The target is the Co2+/Mg2+ efflux protein ApaG from Alteromonadaceae.

Target sequence: MTLADDIKISVVTQLLENQSVPAENRYAFAYTIHMRNLSHYTVQLRNRYWQITNGNNKTHEVSGAGVVGEEPILEPNGEYTYTSGAVLDTPVGSMQGHFEFEDPTGNMFLVPVPIFSFIKANSVN

Starting nanobody, numbered sequentially: QVQLQESGGGLVQAGGSLRLSCAVSGITDINYEAYWYRQAPGKQRELVAIILPGDITYYADSAKGRFTISRDNTKNTVYLQMDNLKPEDTAVYYCNADDGSDYYWGQGTQVTVSS

Predicted starting complex, target first:
Amino acid sequence: MTLADDIKISVVTQLLENQSVPAENRYAFAYTIHMRNLSHYTVQLRNRYWQITNGNNKTHEVSGAGVVGEEPILEPNGEYTYTSGAVLDTPVGSMQGHFEFEDPTGNMFLVPVPIFSFIKANSVN
Amino acid sequence: QVQLQESGGGLVQAGGSLRLSCAVSGITDINYEAYWYRQAPGKQRELVAIILPGDITYYADSAKGRFTISRDNTKNTVYLQMDNLKPEDTAVYYCNADDGSDYYWGQGTQVTVSS
């Protein structure tokens, strides 16, 4: 069991229909990510990495500090939830990647986020 | 060097309106993401609104229907229009911008809503 195994990630997505323009091949999706730290250690989210793939198998990457302008600290049993979005040129797509966290000794570790789909409102565990 | 400067806060009676501005300098690509956060005394900072490239917006439940985030790319300024203000909206309001690699905070502007 690794420290990364104790950081539980779940994702919910939804199509923002009123902000999508299908005639211009523009589809806006929100994604909400919930994190829970089941470990005995306080950890801090430092970086995110995403691969975002459209319905034509075109992929682009996002890599940057924090999420939504924050580097949240998760205490044991702590939770953090945030919402952000993606704009695709197809009505379906997917997203996957990882978060990079720092443990109490300053060591970095990756928490993978399994692939999740943009299509209708759905849930990914 | 990136700088964010909020303005437009102040004292307003309940039911009133304010428009906050966040002047952004030092980000050359207009595709940055921007956020408004707020922090009331004794509470944790909370998200109010998000504006993404393409002017896609998202709001916290407490802001939906009353607040509007927008931007003017010619002035490189992000706005928060706040209508039907309530005493529980009293807080320091902060803007934040994420240029894809790093994020930056403004110093905040005080909003006080009297009953």
């Amino acid at each position: 069991m690794t420290l990364a195994d104790d950081i539980k990630i779940s994702v919910v997505t939804q199509l923002l229909e009123n902000q999508s323009v299908p005639a211009e091949n523009r589809y806006a999706f929100a994604y909400t990510i919930h994190m829970r730290n089941l470990s005995h250690y306080t950890v801090q989210l430092r970086n995110r990495y995403w691969q975002i793939t459209n319905g034509n198998n075109k992929t682009h990457e996002v890599s940057g500090a924090g999420v939504v302008g924050e580097e949240p600290i998760l205490e044991p049993n702590g939770e953090y939830t945030y919402t952000s979005g993606a704009v695709l040129d197809t009505p379906v797509g997917s997203m996957q990647g990882h978060f990079e966290f720092e443990d109490p000794t300053g060591n970095m570790f990756l928490v993978p986020v399994p692939i999740f789909s943009f299509i209708k409102a759905n849930s990914v565990n | 060097q990136v700088q964010l400067q909020e303005s437009g806060g102040g004292l307003v009676q309940a039911g009133g309106s304010l428009r906050l501005s966040c002047a952004v300098s030092g980000i050359t690509d207009i595709n940055y993401e921007a956020y408004w956060y707020r922090q009331a005394p004794g509470k944790q900072r909370e998200l109010v609104a998000i504006i993404l490239p393409g002017d896609i917006t998202y709001y916290a439940d407490s802001a939906k229907g009353r607040f509007t985030i927008s931007r003017d790319n010619t002035k490189n300024t992000v706005y928060l229009q706040m209508d039907n203000l309530k005493p529980e909206d009293t807080a320091v309001y902060y803007c934040n911008a994420d240029d894809g690699s790093d994020y930056y905070w403004g110093q905040g502007t005080q909003v006080t809503v009297s009953s």

All structures and binding outcomes here are computed estimates, and none has been measured.

## Design 1

Problem: What happens to binding when the nanobody carries Pro53→Ala + Ile56→Val?

Solution: Predicted binding improves, making this the incumbent, the best design so far and the base for further mutations. In CDR2, the smaller Val56 keeps target Ala28 and trades Gln19 for Val87, plausibly a better hydrophobic match. Position 53 still only grazes target Val87. Neither mutation is tested alone.

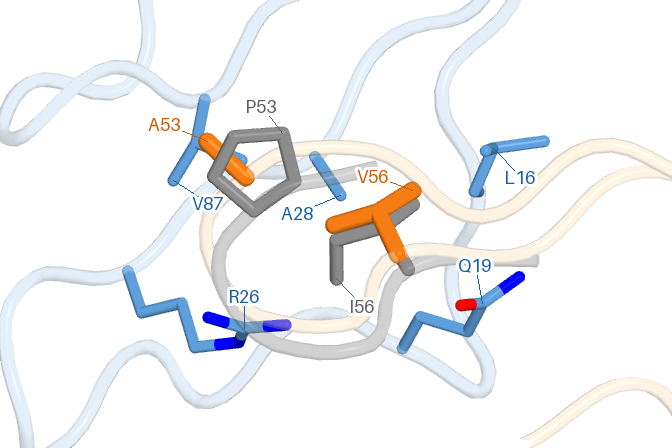
Pro53→Ala + Ile56→Val near target Gln19, Ala28 and Val87, with old side chains gray, new ones orange and target residues blue. The close-ups each come from a single predicted structure, whose polar contacts are dashed; the description keeps to bonds found in a majority of the models.

## Design 2

Problem: Say whether Gly54→Phe + Tyr58→Gln + Asp98→Trp + Ser101→Ala raises binding.

Solution: It doesn't; predicted binding falls sharply, and no reliable complex emerges. Removing Tyr58's packing against target Ala30 and Thr83, and Asp98's salt bridge to target Arg48, may contribute.

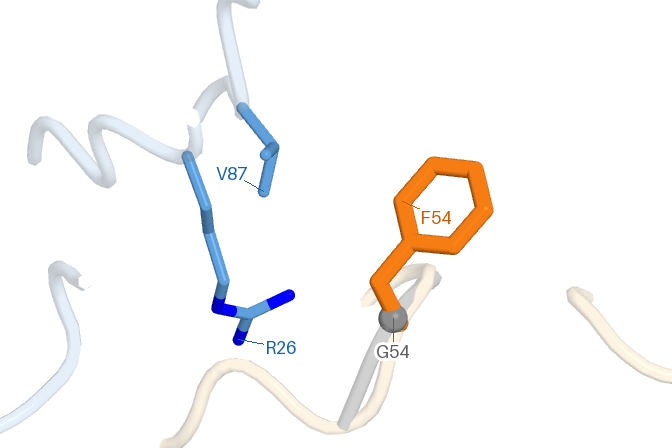
Gly54→Phe, overlaid on the incumbent's pose, beside target Arg26 and Val87.

## Design 3

Problem: Would Val56→Pro + Tyr58→Phe + Ser101→Tyr + Tyr103→Ser bind better or worse than the incumbent?

Solution: Far worse, by prediction, with the binder's placement uncertain. Proline may distort CDR2, while in CDR3 serine lacks the ring that Tyr103 lays against target Ala65, Gly69 and Glu71.

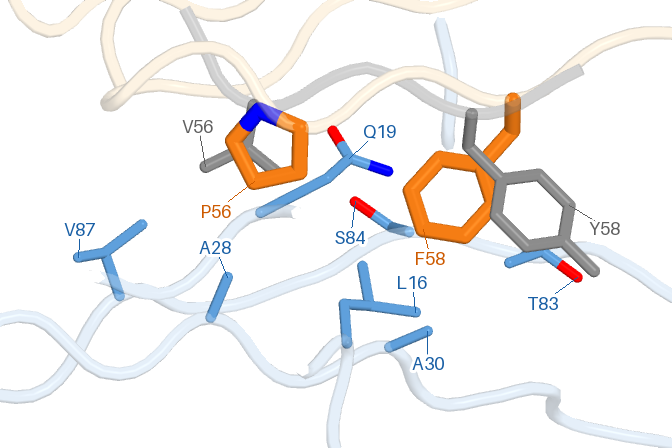
Val56→Pro + Tyr58→Phe near target Ala28, Ala30 and Thr83.

## Design 4

Problem: Does Asp55→Val + Val56→Ile + Tyr58→His + Gly100→Ala lose or gain affinity?

Solution: It loses much predicted affinity. The smaller His58 ring keeps target Thr83 but leaves Ala30, and Gly54's backbone hydrogen bond to target Arg26 disappears. Ile56 adds packing against target Gln19, apparently too little to compensate.

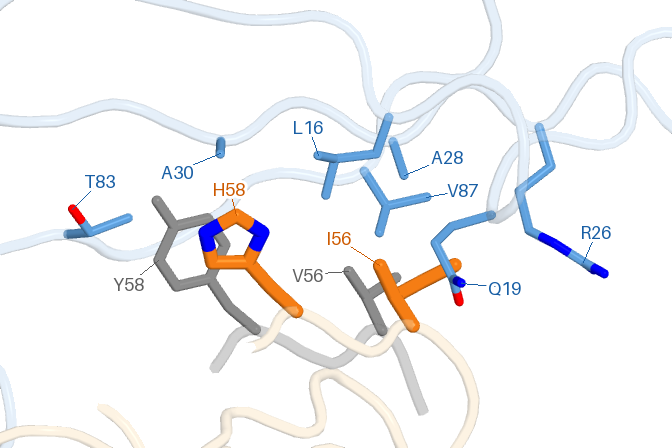
Val56→Ile + Tyr58→His near target Gln19, Ala30 and Thr83.

## Design 5

Problem: Does Asp99→Glu + Ser101→Gly make the binder stickier?

Solution: No, it is predicted to be far less sticky. Position 99 makes no lasting contact either way. Gly101 trades a backbone hydrogen bond with target Ala65 for one with Arg48, and Asn96 loses target Gly69. Glycine's flexibility may loosen CDR3.

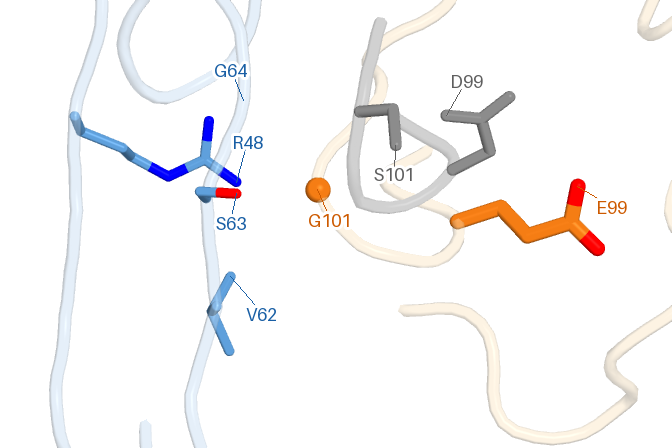
Asp99→Glu + Ser101→Gly with target Arg48 and Ser63.

## Design 6

Problem: True or false: Leu52→Asn + Tyr103→Met weakens binding.

Solution: True, modelled binding is much weaker. Asn52 replaces packing against target Gly85 with a hydrogen bond to its backbone. Met103 preserves packing but, lacking a hydroxyl, drops the hydrogen bond to target Glu71. CDR3 also loses its bonds to target Ala65 and Gly69.

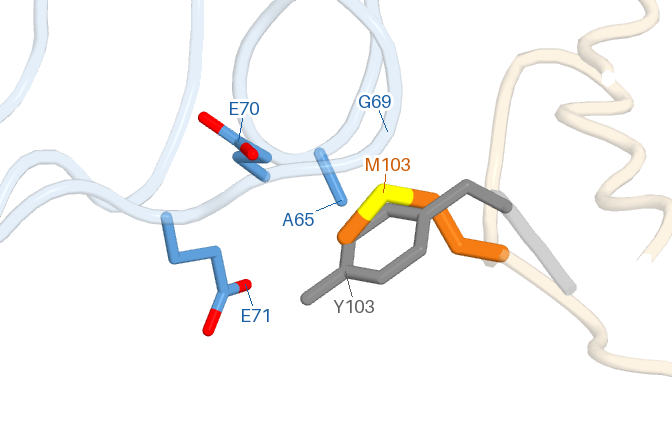
Tyr103→Met beside target Ala65, Gly69 and Glu71.

## Design 7

Problem: What happens to binding with Val56→Thr + Gly100→Pro?

Solution: Predicted binding deteriorates greatly. Polar Thr56 hydrogen-bonds to target Arg26 but leaves Val87. Rigid Pro100 may reshape CDR3, since Asn96 and Ser101 lose their bonds to the target backbone.

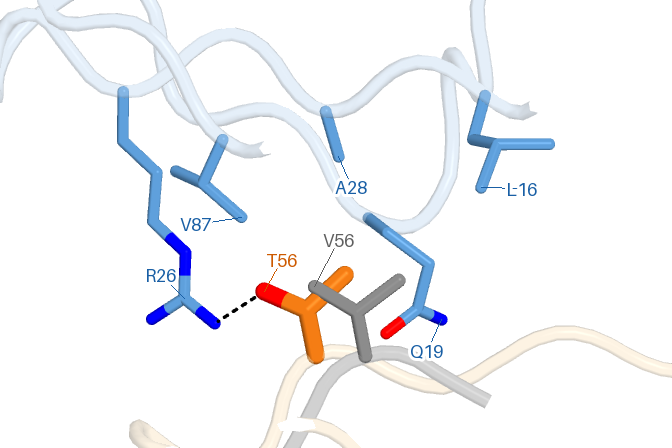
Val56→Thr among target Arg26, Ala28 and Val87.

## Design 8

Problem: Say whether Thr57→Val + Tyr103→Glu raises binding.

Solution: It doesn't; computed binding drops steeply, leaving no dependable pose. Valine lacks the hydroxyl that Thr57 offers target Gln19, and Glu103 may be repelled by target Glu70 and Glu71.

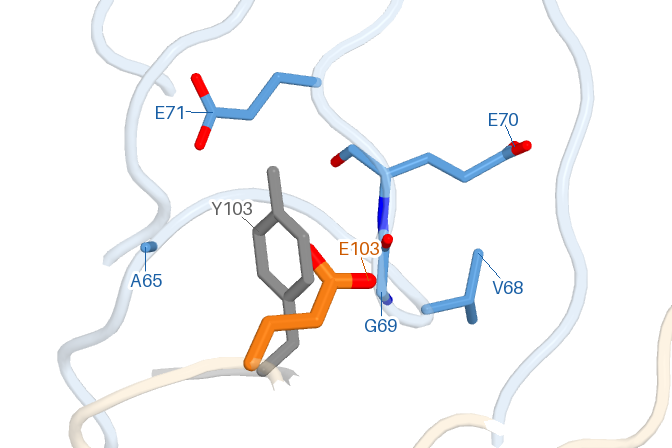
Tyr103→Glu, overlaid on the incumbent's pose, near target Glu70 and Glu71.

## Design 9

Problem: Would Ile30→Pro + Gly54→Tyr bind better or worse than the incumbent?

Solution: Better, by prediction, and both mutations carry forward. Tyr54 exchanges a backbone hydrogen bond to target Arg26 for packing against Arg26 and Val87. An aromatic ring suits both arginine's flat end and valine's hydrocarbon. Position 30 in CDR1 makes no lasting contact, though proline could act indirectly.

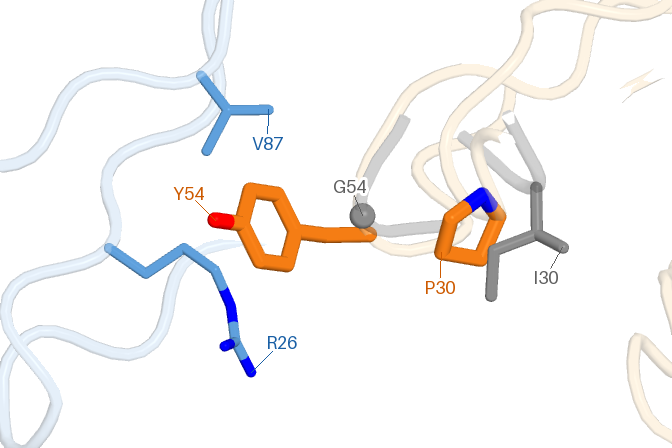
Ile30→Pro + Gly54→Tyr with target Arg26 and Val87.

## Design 10

Problem: Does Ile50→Glu + Tyr54→Phe + Asn96→Asp + Ser101→His lose or gain affinity?

Solution: It loses predicted affinity heavily, and the complex cannot be placed reliably. New negative charges near target Thr83 and the Gly69 backbone may be costly to bury.

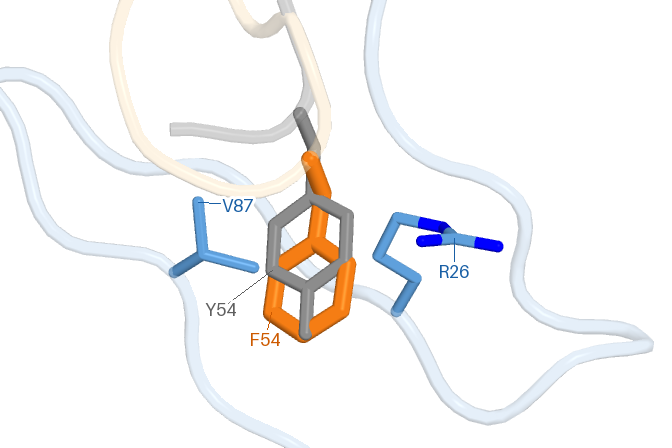
Tyr54→Phe beside target Arg26 and Val87.

## Design 11

Problem: Does Glu33→Tyr + Asp102→Asn make the binder stickier?

Solution: No, it is modelled as less sticky. Tyr33 turns a glancing contact into a hydrogen bond to target Gly85's backbone, while position 102 loses its faint contact with target Ala65. Binder Trp105 replaces Asn96 in bonding to target Gly69. These exchanges do not clearly explain the decline.

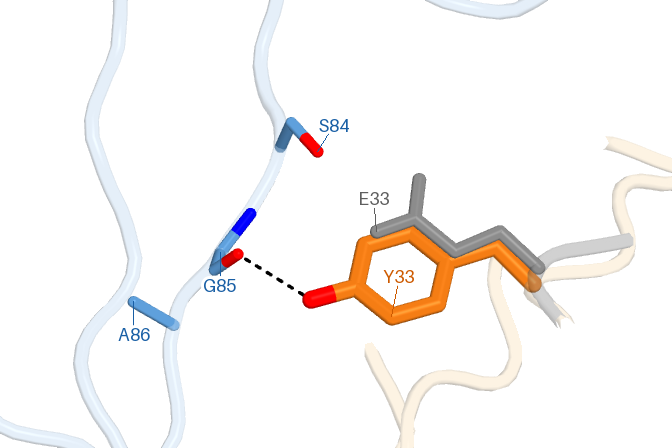
Glu33→Tyr beside target Ser84 and Gly85.

## Design 12

Problem: True or false: Tyr35→Asp + Asn96→Gly weakens binding.

Solution: True, predicted binding is far weaker. The shorter residues abandon Tyr35's packing against target Val68 and Asn96's bond to target Gly69. Framework Tyr37 also loses its hold on that loop, suggesting the loop is an important anchor.

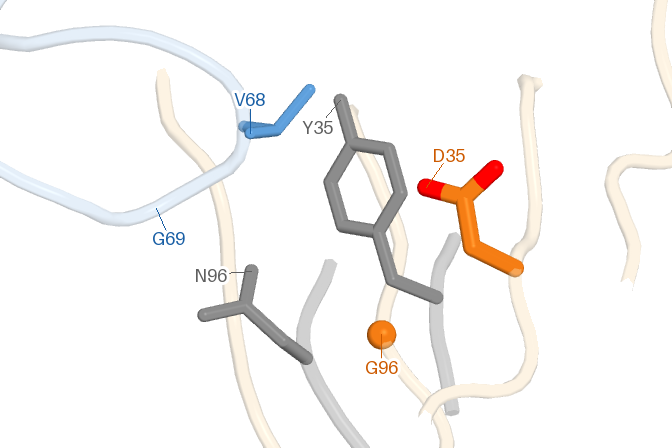
Tyr35→Asp + Asn96→Gly near target Val68 and Gly69.

## Design 13

Problem: What happens to binding with Ser101→Lys + Tyr103→Asn?

Solution: Binding is expected to deteriorate severely. Lys101 retains the backbone bond to target Ala65. Asn103 hydrogen-bonds to the target backbone but gives up packing against Ala65 and contact with Glu71, and Asn96 loses its bond. Small polar contacts may substitute poorly for a broad ring.

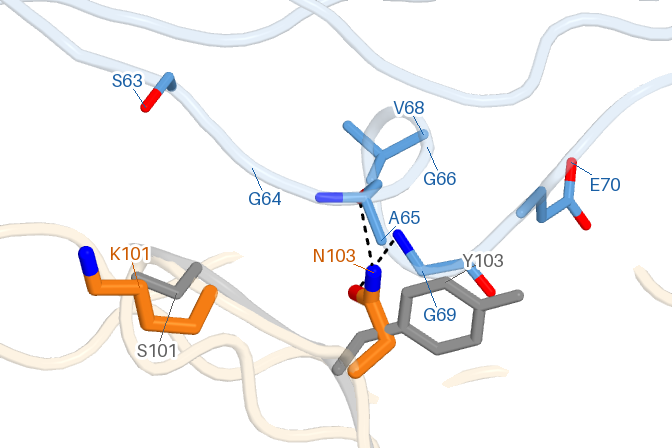
Ser101→Lys + Tyr103→Asn near target Ala65 and Gly69.

## Design 14

Problem: Say whether Tyr35→Phe + Ile50→Leu + Leu52→Asp + Tyr103→Arg raises binding.

Solution: It doesn't; it greatly lowers predicted binding, with no trustworthy pose. Charged side chains may fit badly where Leu52 covers target Gly85 and Tyr103 covers target Ala65 and Gly69.

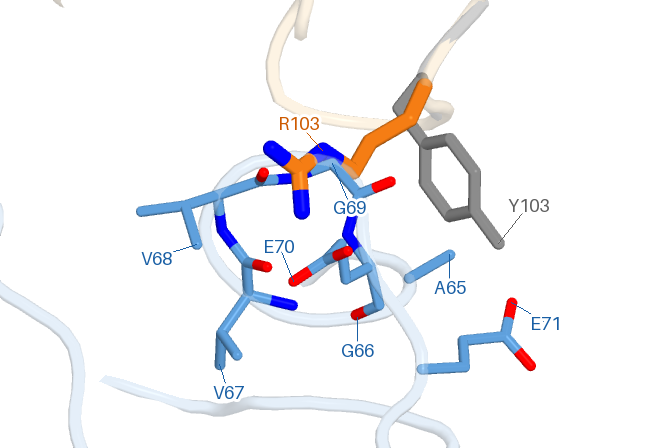
Tyr103→Arg, overlaid on the incumbent's pose, near target Ala65, Gly69 and Glu71.

## Design 15

Problem: Would Glu33→Leu + Leu52→His + Gly100→Leu + Tyr103→His bind better or worse than the incumbent?

Solution: Much worse, by computation, and the new contacts are uncertain. Polar histidines replace two packing residues, and Leu100 may crowd the target strand around Ser63 that glycine only skims.

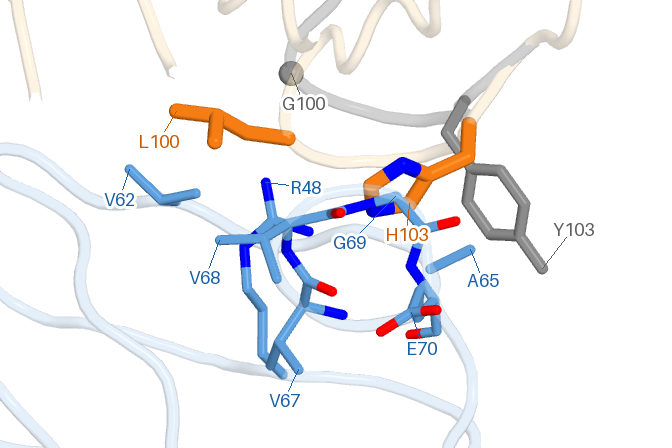
Gly100→Leu + Tyr103→His, overlaid on the incumbent's pose, near target Arg48, Val62 and Gly69.

## Design 16

Problem: Does Leu52→Arg + Tyr54→Arg lose or gain affinity?

Solution: It loses much predicted affinity and finds no convincing pose. Two positive charges replace side chains resting on target Gly85, Val87 and Arg26, and that arginine may repel them.

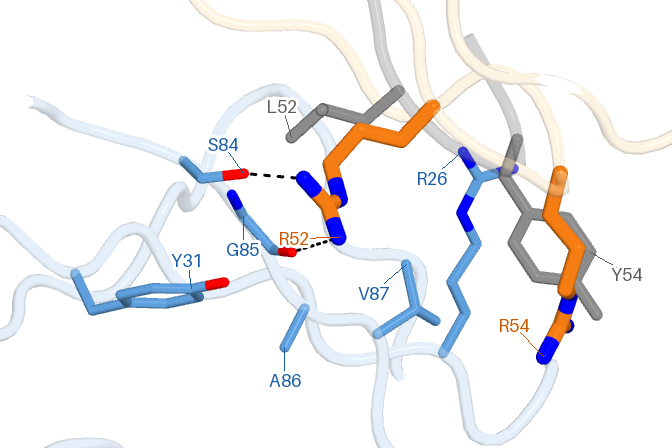
Leu52→Arg + Tyr54→Arg near target Arg26, Gly85 and Val87.

## Design 17

Problem: Does Val56→Ile + Tyr103→Met make the binder stickier?

Solution: No, it is predicted to be far less sticky. Both residues broaden their packing, yet CDR3 loses hydrogen bonds to target Ala65, Gly69 and Glu71. Met103 accompanies the same losses in design 6, suggesting that tyrosine helps position CDR3.

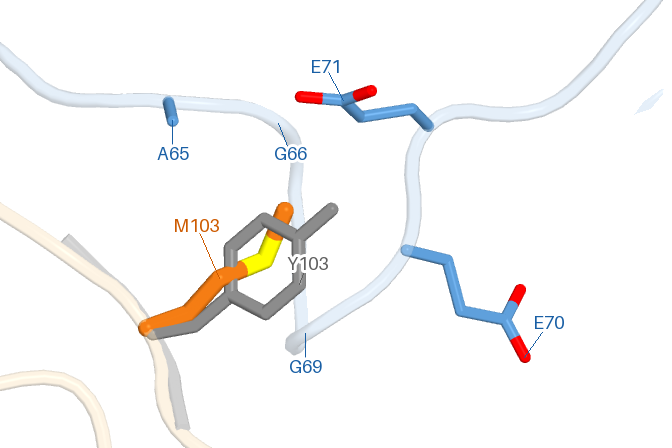
Tyr103→Met beside target Ala65, Gly69, Glu70 and Glu71.

## Design 18

Problem: True or false: Glu33→Tyr + Ala34→Val + Leu52→Met + Asp98→Gln weakens binding.

Solution: False, predicted binding strengthens, and this becomes the incumbent. Tyr33 both covers and hydrogen-bonds to target Gly85, Met52 preserves nonpolar packing there, and Val34 makes no lasting contact. Binder Tyr35 and Leu47 gain target Ser84 and Thr83, respectively.

Fuller coverage of this strand may outweigh losing Asp98's salt bridge to target Arg48 and several contacts from binder Tyr37 and Asn96. Tyr33 also appears in design 11, which fares worse, so credit belongs to the combination.

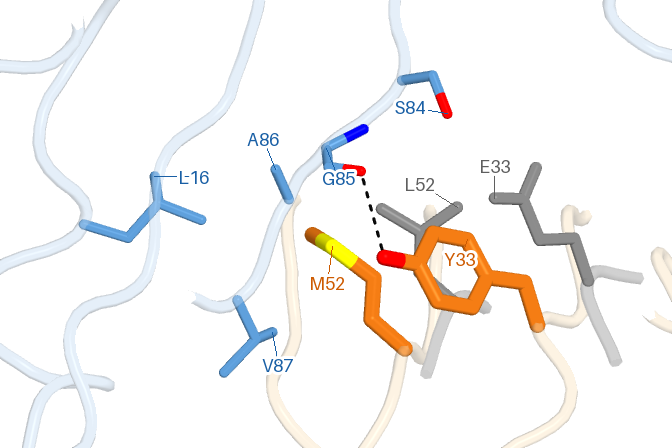
Glu33→Tyr + Leu52→Met beside target Ser84 and Gly85.

## Design 19

Problem: What happens to binding with Tyr54→Met + Thr57→Arg?

Solution: Predicted binding stays about level, so the incumbent remains. Met54 keeps target Arg26 but loses Val87, and Arg57 retains only the backbone hydrogen bond to target Gln19. The surviving contacts may be sufficient.

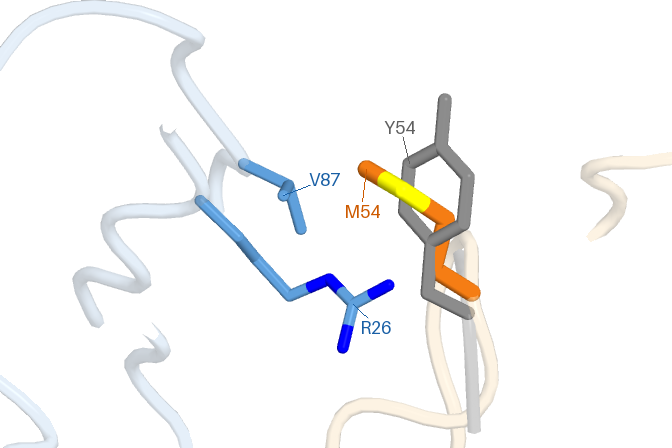
Tyr54→Met beside target Arg26 and Val87.

## What the predictions favor

Design 18 is the overall best, predicted to bind far better than the start, with a confidently modelled interface. It carries Ile30→Pro + Glu33→Tyr + Ala34→Val + Leu52→Met + Pro53→Ala + Gly54→Tyr + Ile56→Val + Asp98→Gln.

Final sequence: QVQLQESGGGLVQAGGSLRLSCAVSGITDPNYYVYWYRQAPGKQRELVAIIMAYDVTYYADSAKGRFTISRDNTKNTVYLQMDNLKPEDTAVYYCNAQDGSDYYWGQGTQVTVSS

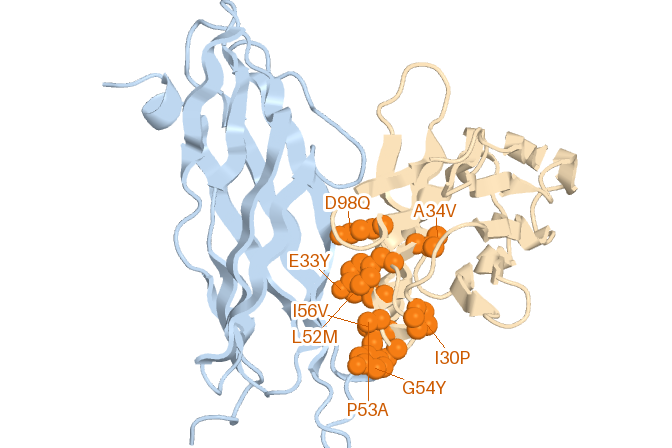
The final complex, with the target pale blue, the binder pale orange and side chains that differ from the start as orange spheres.

Because mutations always come in groups, preferences at single positions are inferences. The predictions favor aromatic and nonpolar cover over the target strand from Thr83 to Gly85, supplied by binder Tyr33, Tyr35, Leu47, Ile50 and Met52. In CDR2, they favor tyrosine or methionine at 54 against target Arg26, compact Val56 against target Ala28 and Val87, a backbone hydrogen bond from 57 to target Gln19, and Tyr58 across target Leu16, Ala30 and Thr83.

The target loop from Val67 to Glu70 calls for packing together with polar partners. Binder Tyr35, Tyr37 and Tyr103 cover Val68, while binder Asn96, Tyr103 and Trp105 hydrogen-bond to the loop's backbone and framework Arg45 pairs with target Glu70. Binder Ser101 and Tyr103 hydrogen-bond to target Arg48, whose salt bridge appears dispensable.

The predictions argue against polar or charged residues at binder position 52, and against replacing Tyr35, Tyr58, Asn96, Gly100, Ser101 or Tyr103, since every design that includes such a change fares far worse.